Researcher: A methionine juts from a helix at this site, with several more methionines nearby. The target is a nuclear transport factor 2 family protein, and the design is an 80-residue minibinder.

Target sequence: MNPLTNYAEVFNKNDSKLFAELFADDCIFYDTAPTCAGMDPMFVRGKEGVDMIFNMYFHSMPMSAKPVSLNGNVLDYIICYPGIEIPCRGELLEEKDGKIARYHVCYRAE

Starting binder: NPYLPFLVALHEFGRQIDEFVEEPISKEQLRAMRKELNEAWDEFVRAAYGENGNEVGANLEEAKEILREALERIREILAQ

Folding the sequences together gives this model.
Amino acid sequence: MNPLTNYAEVFNKNDSKLFAELFADDCIFYDTAPTCAGMDPMFVRGKEGVDMIFNMYFHSMPMSAKPVSLNGNVLDYIICYPGIEIPCRGELLEEKDGKIARYHVCYRAE
Amino acid sequence: NPYLPFLVALHEFGRQIDEFVEEPISKEQLRAMRKELNEAWDEFVRAAYGENGNEVGANLEEAKEILREALERIREILAQ
């Protein structure tokens, strides 16, 4: 099963440990979407890193993900913060045992 | 948007944590980092949003200092 199928649903539970379980132990999470707002890219190594980073985000600010489409290994979605919506494209670059091993998120210009 | 400055601060903190963890860390170091983050996290939320979570922007500079101090403690953990 494609691990991106439930990505937004799990994200919206705002539970960093549960969200991190989508990822392989030695995953790579690379997010360039912040550059659309003048912030530097985020690079996260490992499931523990995902847990730590998203623990901060989920508890600091209300946020959610609105799924738009899933085409093969590409998930289009919108990340929603208060007053800010960021269209994103997440690409599953590598899968390991049904988990995300390598994932790149970028800003989705349309 | 009153949330944006806090998002920027959190984003930069996260980037700095990731920059420090370029080598495998021990399970003991990981547990210590989680403890420090959880403690700093509670303080950050109070500073950034007040005790009830509805005073956004009230103490941005205090919130930033809390993250900076947590980062220093995490650097010490990773140096062990």
């Amino acid at each position: 099963m494609n691990p991106l199928t439930n990505y937004a649903e799990v994200f919206n539970k705002n539970d960093s440990k549960l969200f991190a379980e989508l990822f392989a132990d030695d995953c790579i999470f690379y997010d360039t979407a912040p550059t659309c707002a003048g912030m530097d890219p985020m690079f996260v190594r490992g499931k523990e890193g995902v847990d730590m980073i998203f623990n901060m985000y989920f508890h600091s600010m209300p946020m959610s993900a609105k799924p738009v489409s899933l085409n093969g290994n590409v998930l289009d979605y919108i990340i929603c913060y208060p007053g800010i919506e960021i269209p994103c494209r997440g690409e599953l670059l590598e899968e390991k045992d049904g988990k995300i091993a390598r994932y790149h998120v970028c800003y989705r210009a349309e | 948007n009153p949330y944006l400055p806090f998002l920027v601060a959190l984003h930069e903190f996260g980037r700095q944590i990731d920059e420090f963890v370029e080598e495998p860390i021990s399970k003991e170091q990981l547990r210590a980092m989680r403890k420090e983050l959880n403690e700093a996290w509670d303080e950050f939320v109070r500073a950034a949003y007040g005790e009830n979570g509805n005073e956004v922007g009230a103490n941005l500079e205090e919130a930033k200092e809390i993250l900076r101090e947590a980062l220093e403690r995490i650097r010490e953990i990773l140096a062990q």

Modeller: The structures and binding effects are all computed, and would take experiments to confirm. Each mutant is compared with the current lead, initially the starting binder, and only a substitution that ranks higher is carried forward.

Researcher: Binder Phe13, in helix 1, rests against target Met56. What does F13W do?

Modeller: It is expected to hurt. The mutant has no reliably predicted placement, so contacts cannot say why, though the larger ring may not fit.

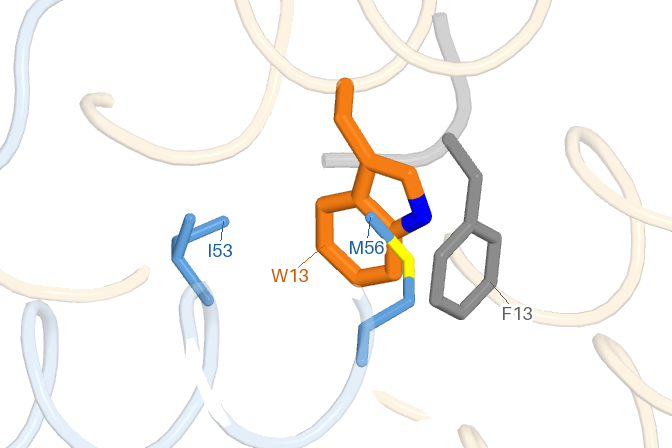
F13W beside target Ile53 and Met56, with the old side chain gray, the new one orange and target residues blue. Only one of the repeated predictions is pictured each time, with dashes for its possible hydrogen bonds; only those that persist from model to model count as bonds in the text.

Researcher: And N1V? Binder Asn1, in a loop, hydrogen-bonds to the backbone of target Pro82 and touches Ile84.

Modeller: That ranks lower, again with an uncertain binding arrangement. Valine has no polar side chain, so losing the hydrogen bond is a plausible cause.

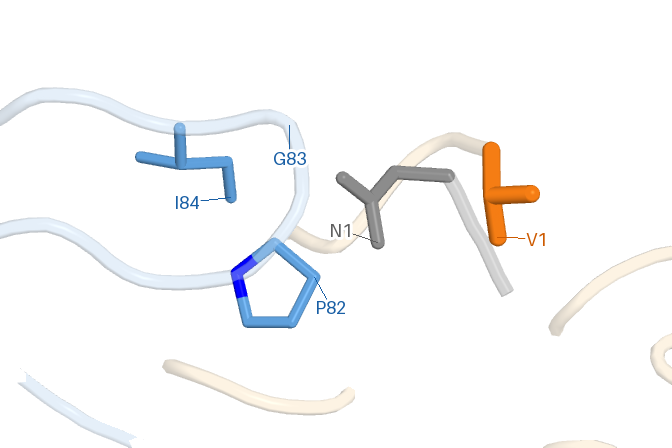
N1V near target Pro82, Gly83 and Ile84.

Researcher: Binder Asp18, in helix 1, touches target Val44. How does D18M fare?

Modeller: It scores far above the start and becomes the current lead. Methionine keeps the Val44 contact and reaches target Gly49, Met52 and Ile53. A long, flexible, nonpolar chain probably suits this greasy patch between strand and helix much better than a short acid.

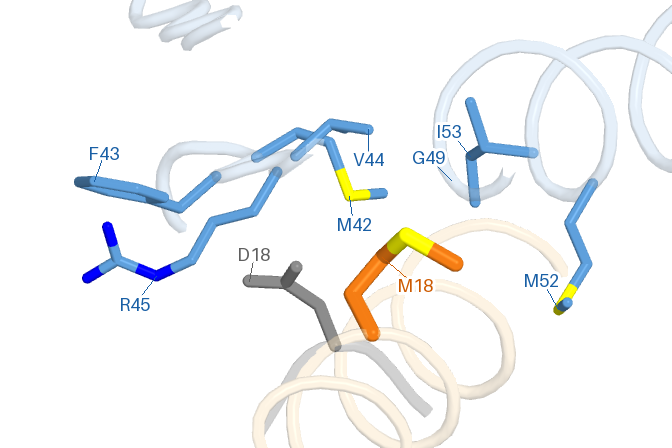
D18M among target Val44, Gly49, Met52 and Ile53.

Researcher: With Met18 lying across that patch, what about M18S?

Modeller: The predicted effect is negative. Serine hydrogen-bonds to the backbone of target Phe43 and touches Ile53, while binder Ile17 picks up target Met52 and Ile53. Apparently these do not replace methionine's coverage.

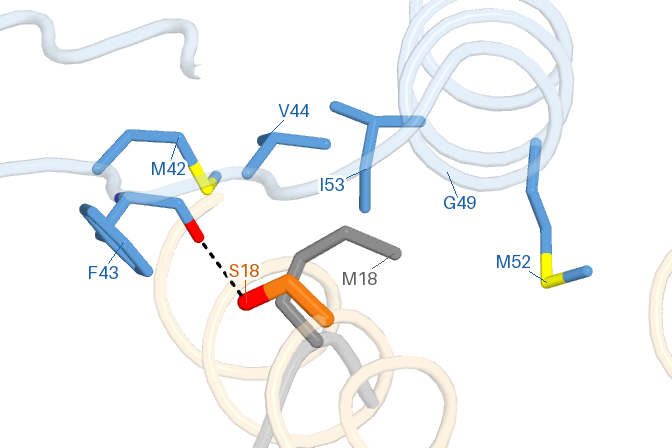
M18S with target Phe43, Val44, Met52 and Ile53.

Researcher: In helix 2, binder Tyr49 hydrogen-bonds to the backbone of target Ser60. What happens with Y49L?

Modeller: It scores below the current lead. Leucine only grazes Ser60, and the missing hydroxyl may be the reason.

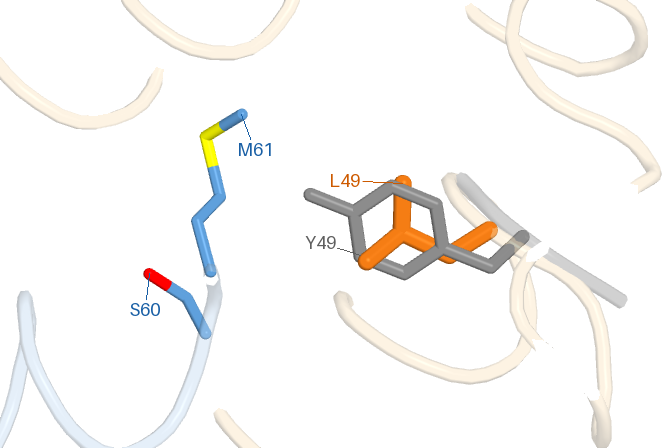
Y49L beside target Ser60 and Met61.

Researcher: Binder Tyr3 lies against target Met61 and Pro82. Does Y3I matter?

Modeller: The ranking is about the same, so Tyr3 stays. Isoleucine touches the same residues, suggesting that a ring is not essential here.

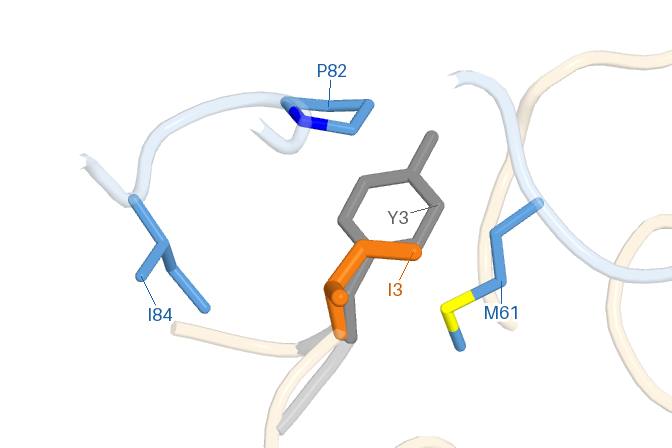
Y3I near target Met61, Pro82 and Ile84.

Researcher: What about L10W, where the binder's leucine meets target Met56 and Ser60?

Modeller: It ranks lower. Tryptophan keeps those contacts, but binder Asn1 and Arg15 lose their hydrogen bonds to the target backbone, and Leu4 leaves target Ile84. The extra bulk may displace helix 1.

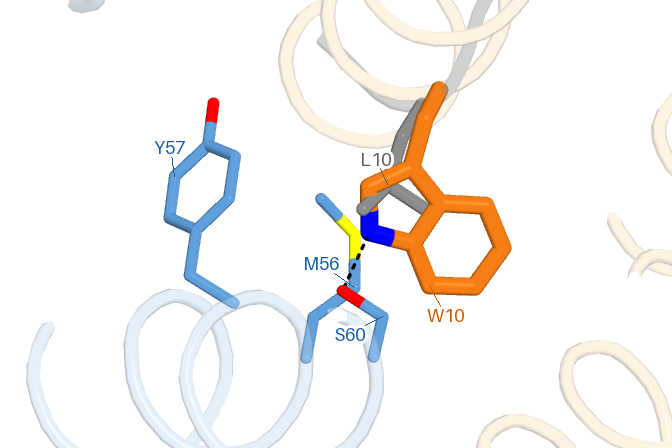
L10W against target Met56, Tyr57 and Ser60.

Researcher: Binder Trp41, in helix 2, covers target Asn55, Met56 and His59. How does W41L compare?

Modeller: It is expected to help, making D18M/W41L the current lead. Leucine retains Met56 and His59, while binder Leu10 gains target Tyr57 and binder Phe44 gains target Ser60. A smaller hydrophobic residue may let both helices settle closer.

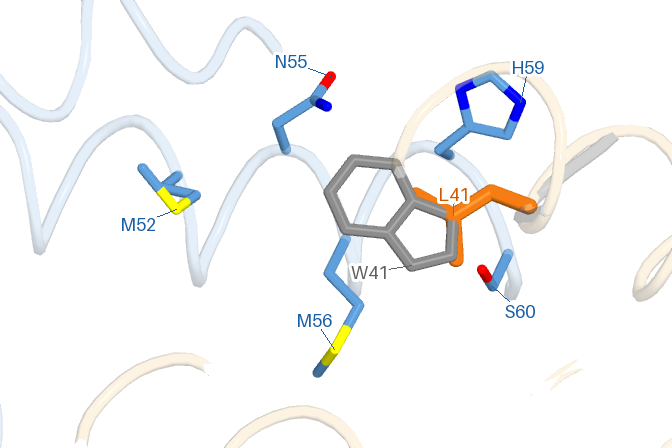
W41L beside target Asn55, Met56 and His59.

Researcher: Binder Leu37 leans on target Met52. And L37M?

Modeller: The predicted effect is neutral. Methionine also reaches target Asn55, but binder Phe44 leaves target Ser60, so the changes may cancel.

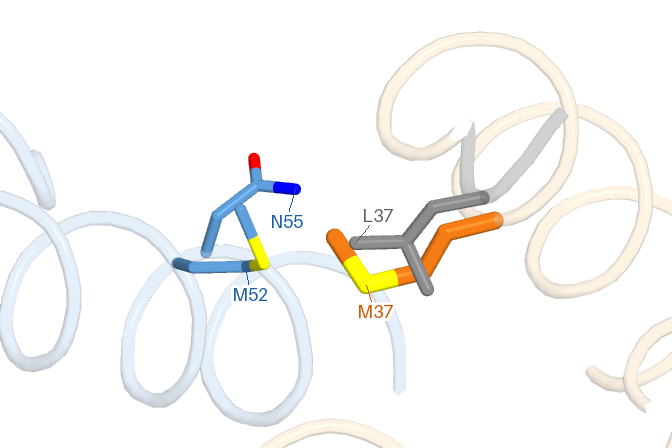
L37M with target Met52 and Asn55.

Researcher: Binder Arg15 lies along target Asp40 and Met42, forms a salt bridge with Asp40 and hydrogen-bonds to the Pro41 backbone. What does R15Y do?

Modeller: It scores far below the current lead. Tyrosine merely brushes Pro41. This target loop probably favors arginine because it supplies positive charge, hydrogen bonding and a long packing surface together.

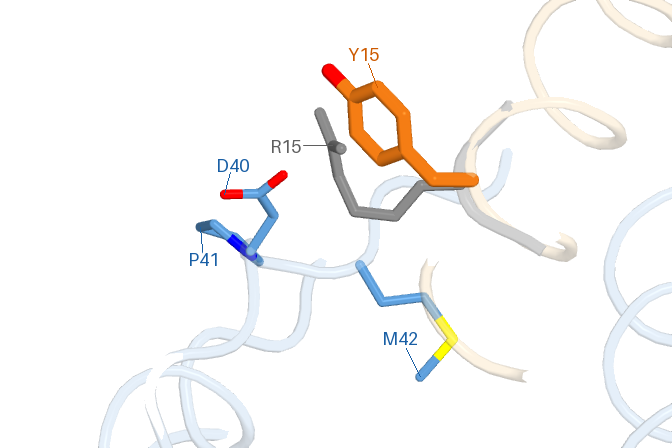
R15Y near target Asp40, Pro41 and Met42.

Researcher: In the current lead, binder Phe13 only skims target Met56. What about F13Q?

Modeller: The predicted effect is negative. Glutamine does contact Met56, but among other shifts binder Leu7 loses target Met61. With tryptophan also ranking lower, phenylalanine may offer a suitable size and nonpolar character, though its direct contact explains little.

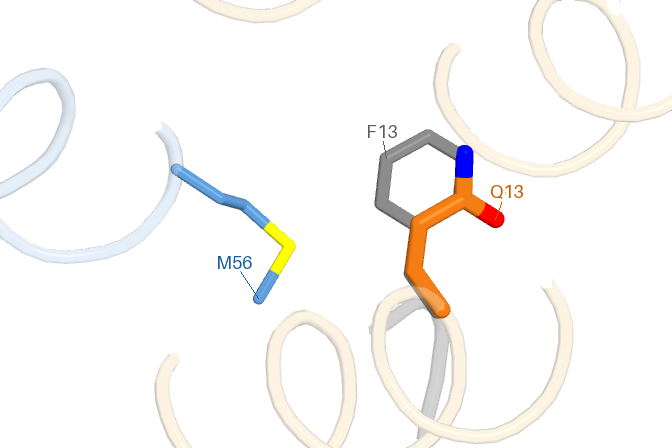
F13Q beside target Met56.

Researcher: Binder Phe44 rests on target Ser60. How does F44G rank?

Modeller: Lower. Glycine makes no lasting contact, and binder Leu4 and Leu10 lose target Ile84 and Tyr57 respectively, despite gains elsewhere. Glycine may also loosen helix 2, as it often does in helices.

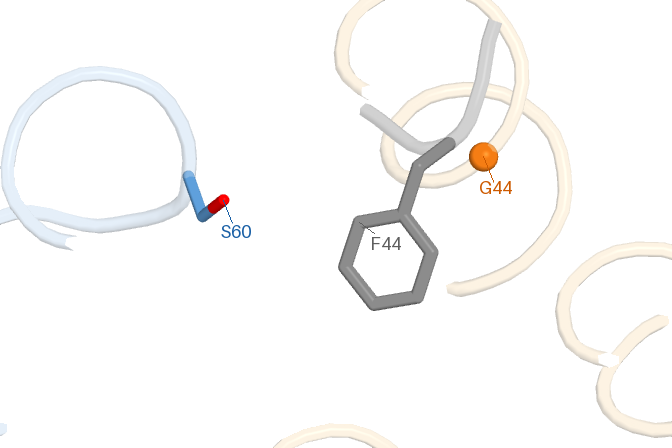
F44G beside target Ser60.

Researcher: Binder Val8 touches target Met39. And V8A?

Modeller: It scores about level. Alanine still touches Met39, so a small side chain seems sufficient.

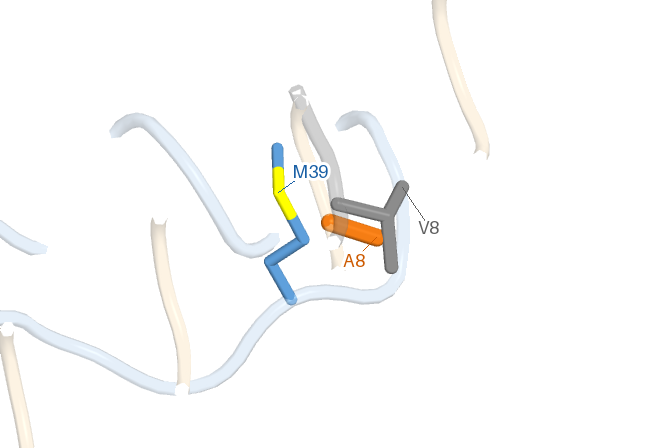
V8A next to target Met39.

Researcher: Binder Met18 still spans target Val44, Gly49, Met52 and Ile53. What does M18D do now that Leu41 is present?

Modeller: It is expected to hurt. Aspartate makes only glancing contact with target Phe43, Val44, Arg45 and Ile53. As with serine, a short polar group probably leaves the patch poorly covered.

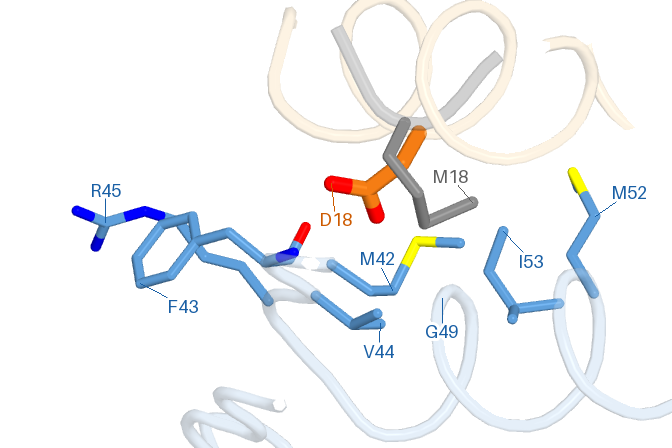
M18D among target Phe43, Val44, Arg45 and Ile53.

Researcher: Binder Phe6 just brushes target Met61. What about F6N?

Modeller: The ranking hardly moves. Asparagine has no consistent target contact, which fits a position at the margin of the interface.

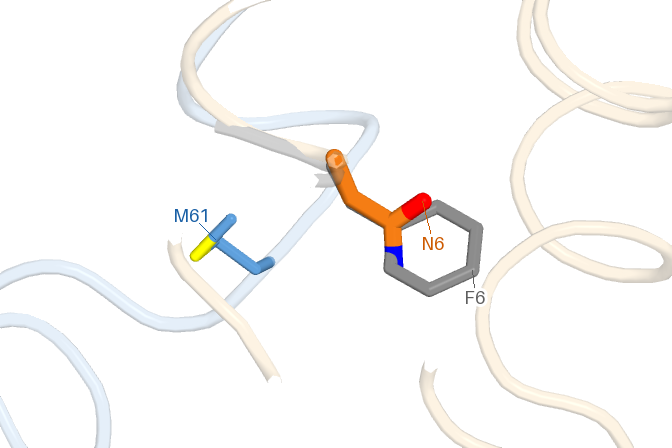
F6N near target Met61.

Researcher: Binder Leu41 sits against target Met56 and His59. How does L41K fare?

Modeller: It ranks below the current lead. Lysine keeps His59 but loses Met56, and binder Asp42 loses its hydrogen bond to His59. Taken with tryptophan, this suggests a preference for a nonpolar residue of moderate size.

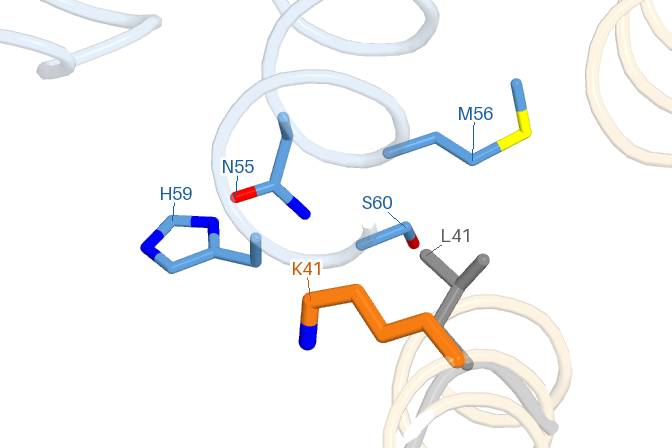
L41K with target Asn55, Met56, His59 and Ser60.

Researcher: Binder Leu10 now meets target Met56, Tyr57 and Ser60. And L10I?

Modeller: No real change is predicted. Isoleucine keeps Tyr57 and Ser60, while binder Ile17 and Leu37 take up Met56. Unlike tryptophan, it matches leucine's size, which may be why it is tolerated.

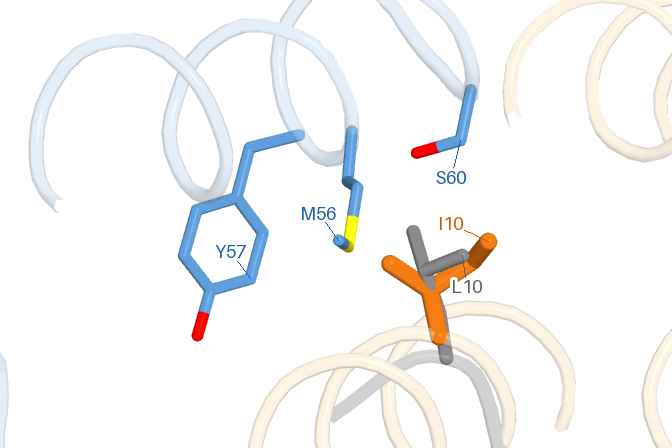
L10I against target Met56, Tyr57 and Ser60.

Researcher: Binder Val21, in helix 1, touches target Met52. What does V21F do?

Modeller: It ranks higher and joins the current lead. The ring keeps Met52 and extends to target Glu48 and Gly49. Glycine's lack of a side chain probably leaves room for a broad ring against the target helix.

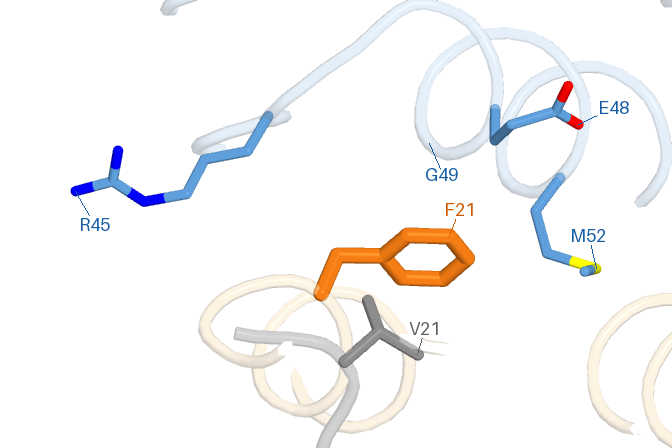
V21F beside target Glu48, Gly49 and Met52.

Researcher: Binder Ile17 is in faint contact with target Met52. What about I17L?

Modeller: It comes out about even, so Ile17 stays. Leucine sits more fully against Met52, but that extra contact brings no evident benefit.

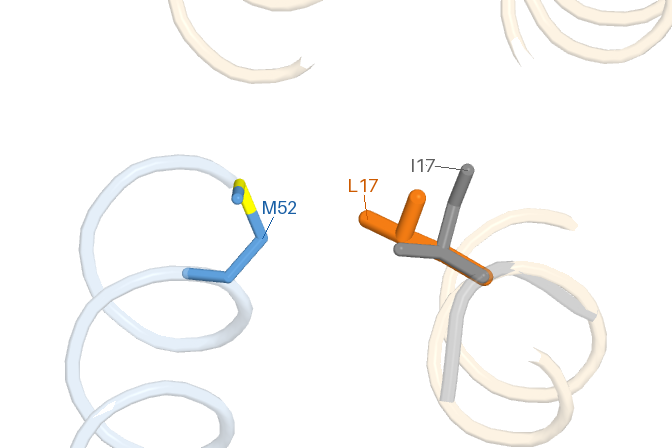
I17L next to target Met52.

Researcher: Which design ranks highest overall?

Modeller: D18M/V21F/W41L, which scores far above the start and has a confidently predicted interface.

Its sequence: NPYLPFLVALHEFGRQIMEFFEEPISKEQLRAMRKELNEALDEFVRAAYGENGNEVGANLEEAKEILREALERIREILAQ

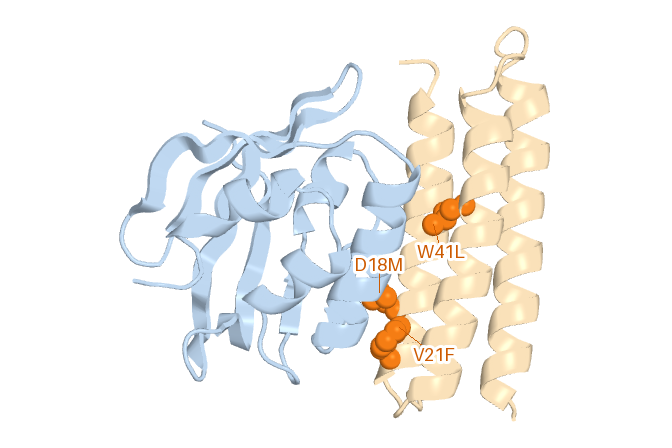
The whole final complex, with the target pale blue, the binder pale orange and the side chains changed by D18M/V21F/W41L as orange spheres.

Researcher: So what does this target want from a binder?

Modeller: The predictions favor well-fitted nonpolar side chains over its methionine-rich surface. That means methionine at binder position 18 for the patch from target Val44 to Ile53, and phenylalanine at 21 over target Gly49 and Met52. Around target Met56, they favor leucine-sized residues at binder positions 10 and 41, with phenylalanine kept at 13 and 44.

They also favor polar anchors, above all binder Arg15 facing target Asp40. Binder Asn1 and Tyr49 are worth keeping, although the Tyr49 hydrogen bond does not appear in the final model. Binder His11 hydrogen-bonds to target Tyr57 and the Asp40 backbone, but no mutant tests its importance. Binder positions 3, 6, 8, 17 and 37 tolerate the substitutions tried.

The predictions argue against short polar residues at binder position 18, tyrosine at 15, tryptophan at 10, 13 or 41, glutamine at 13, lysine at 41 and glycine at 44.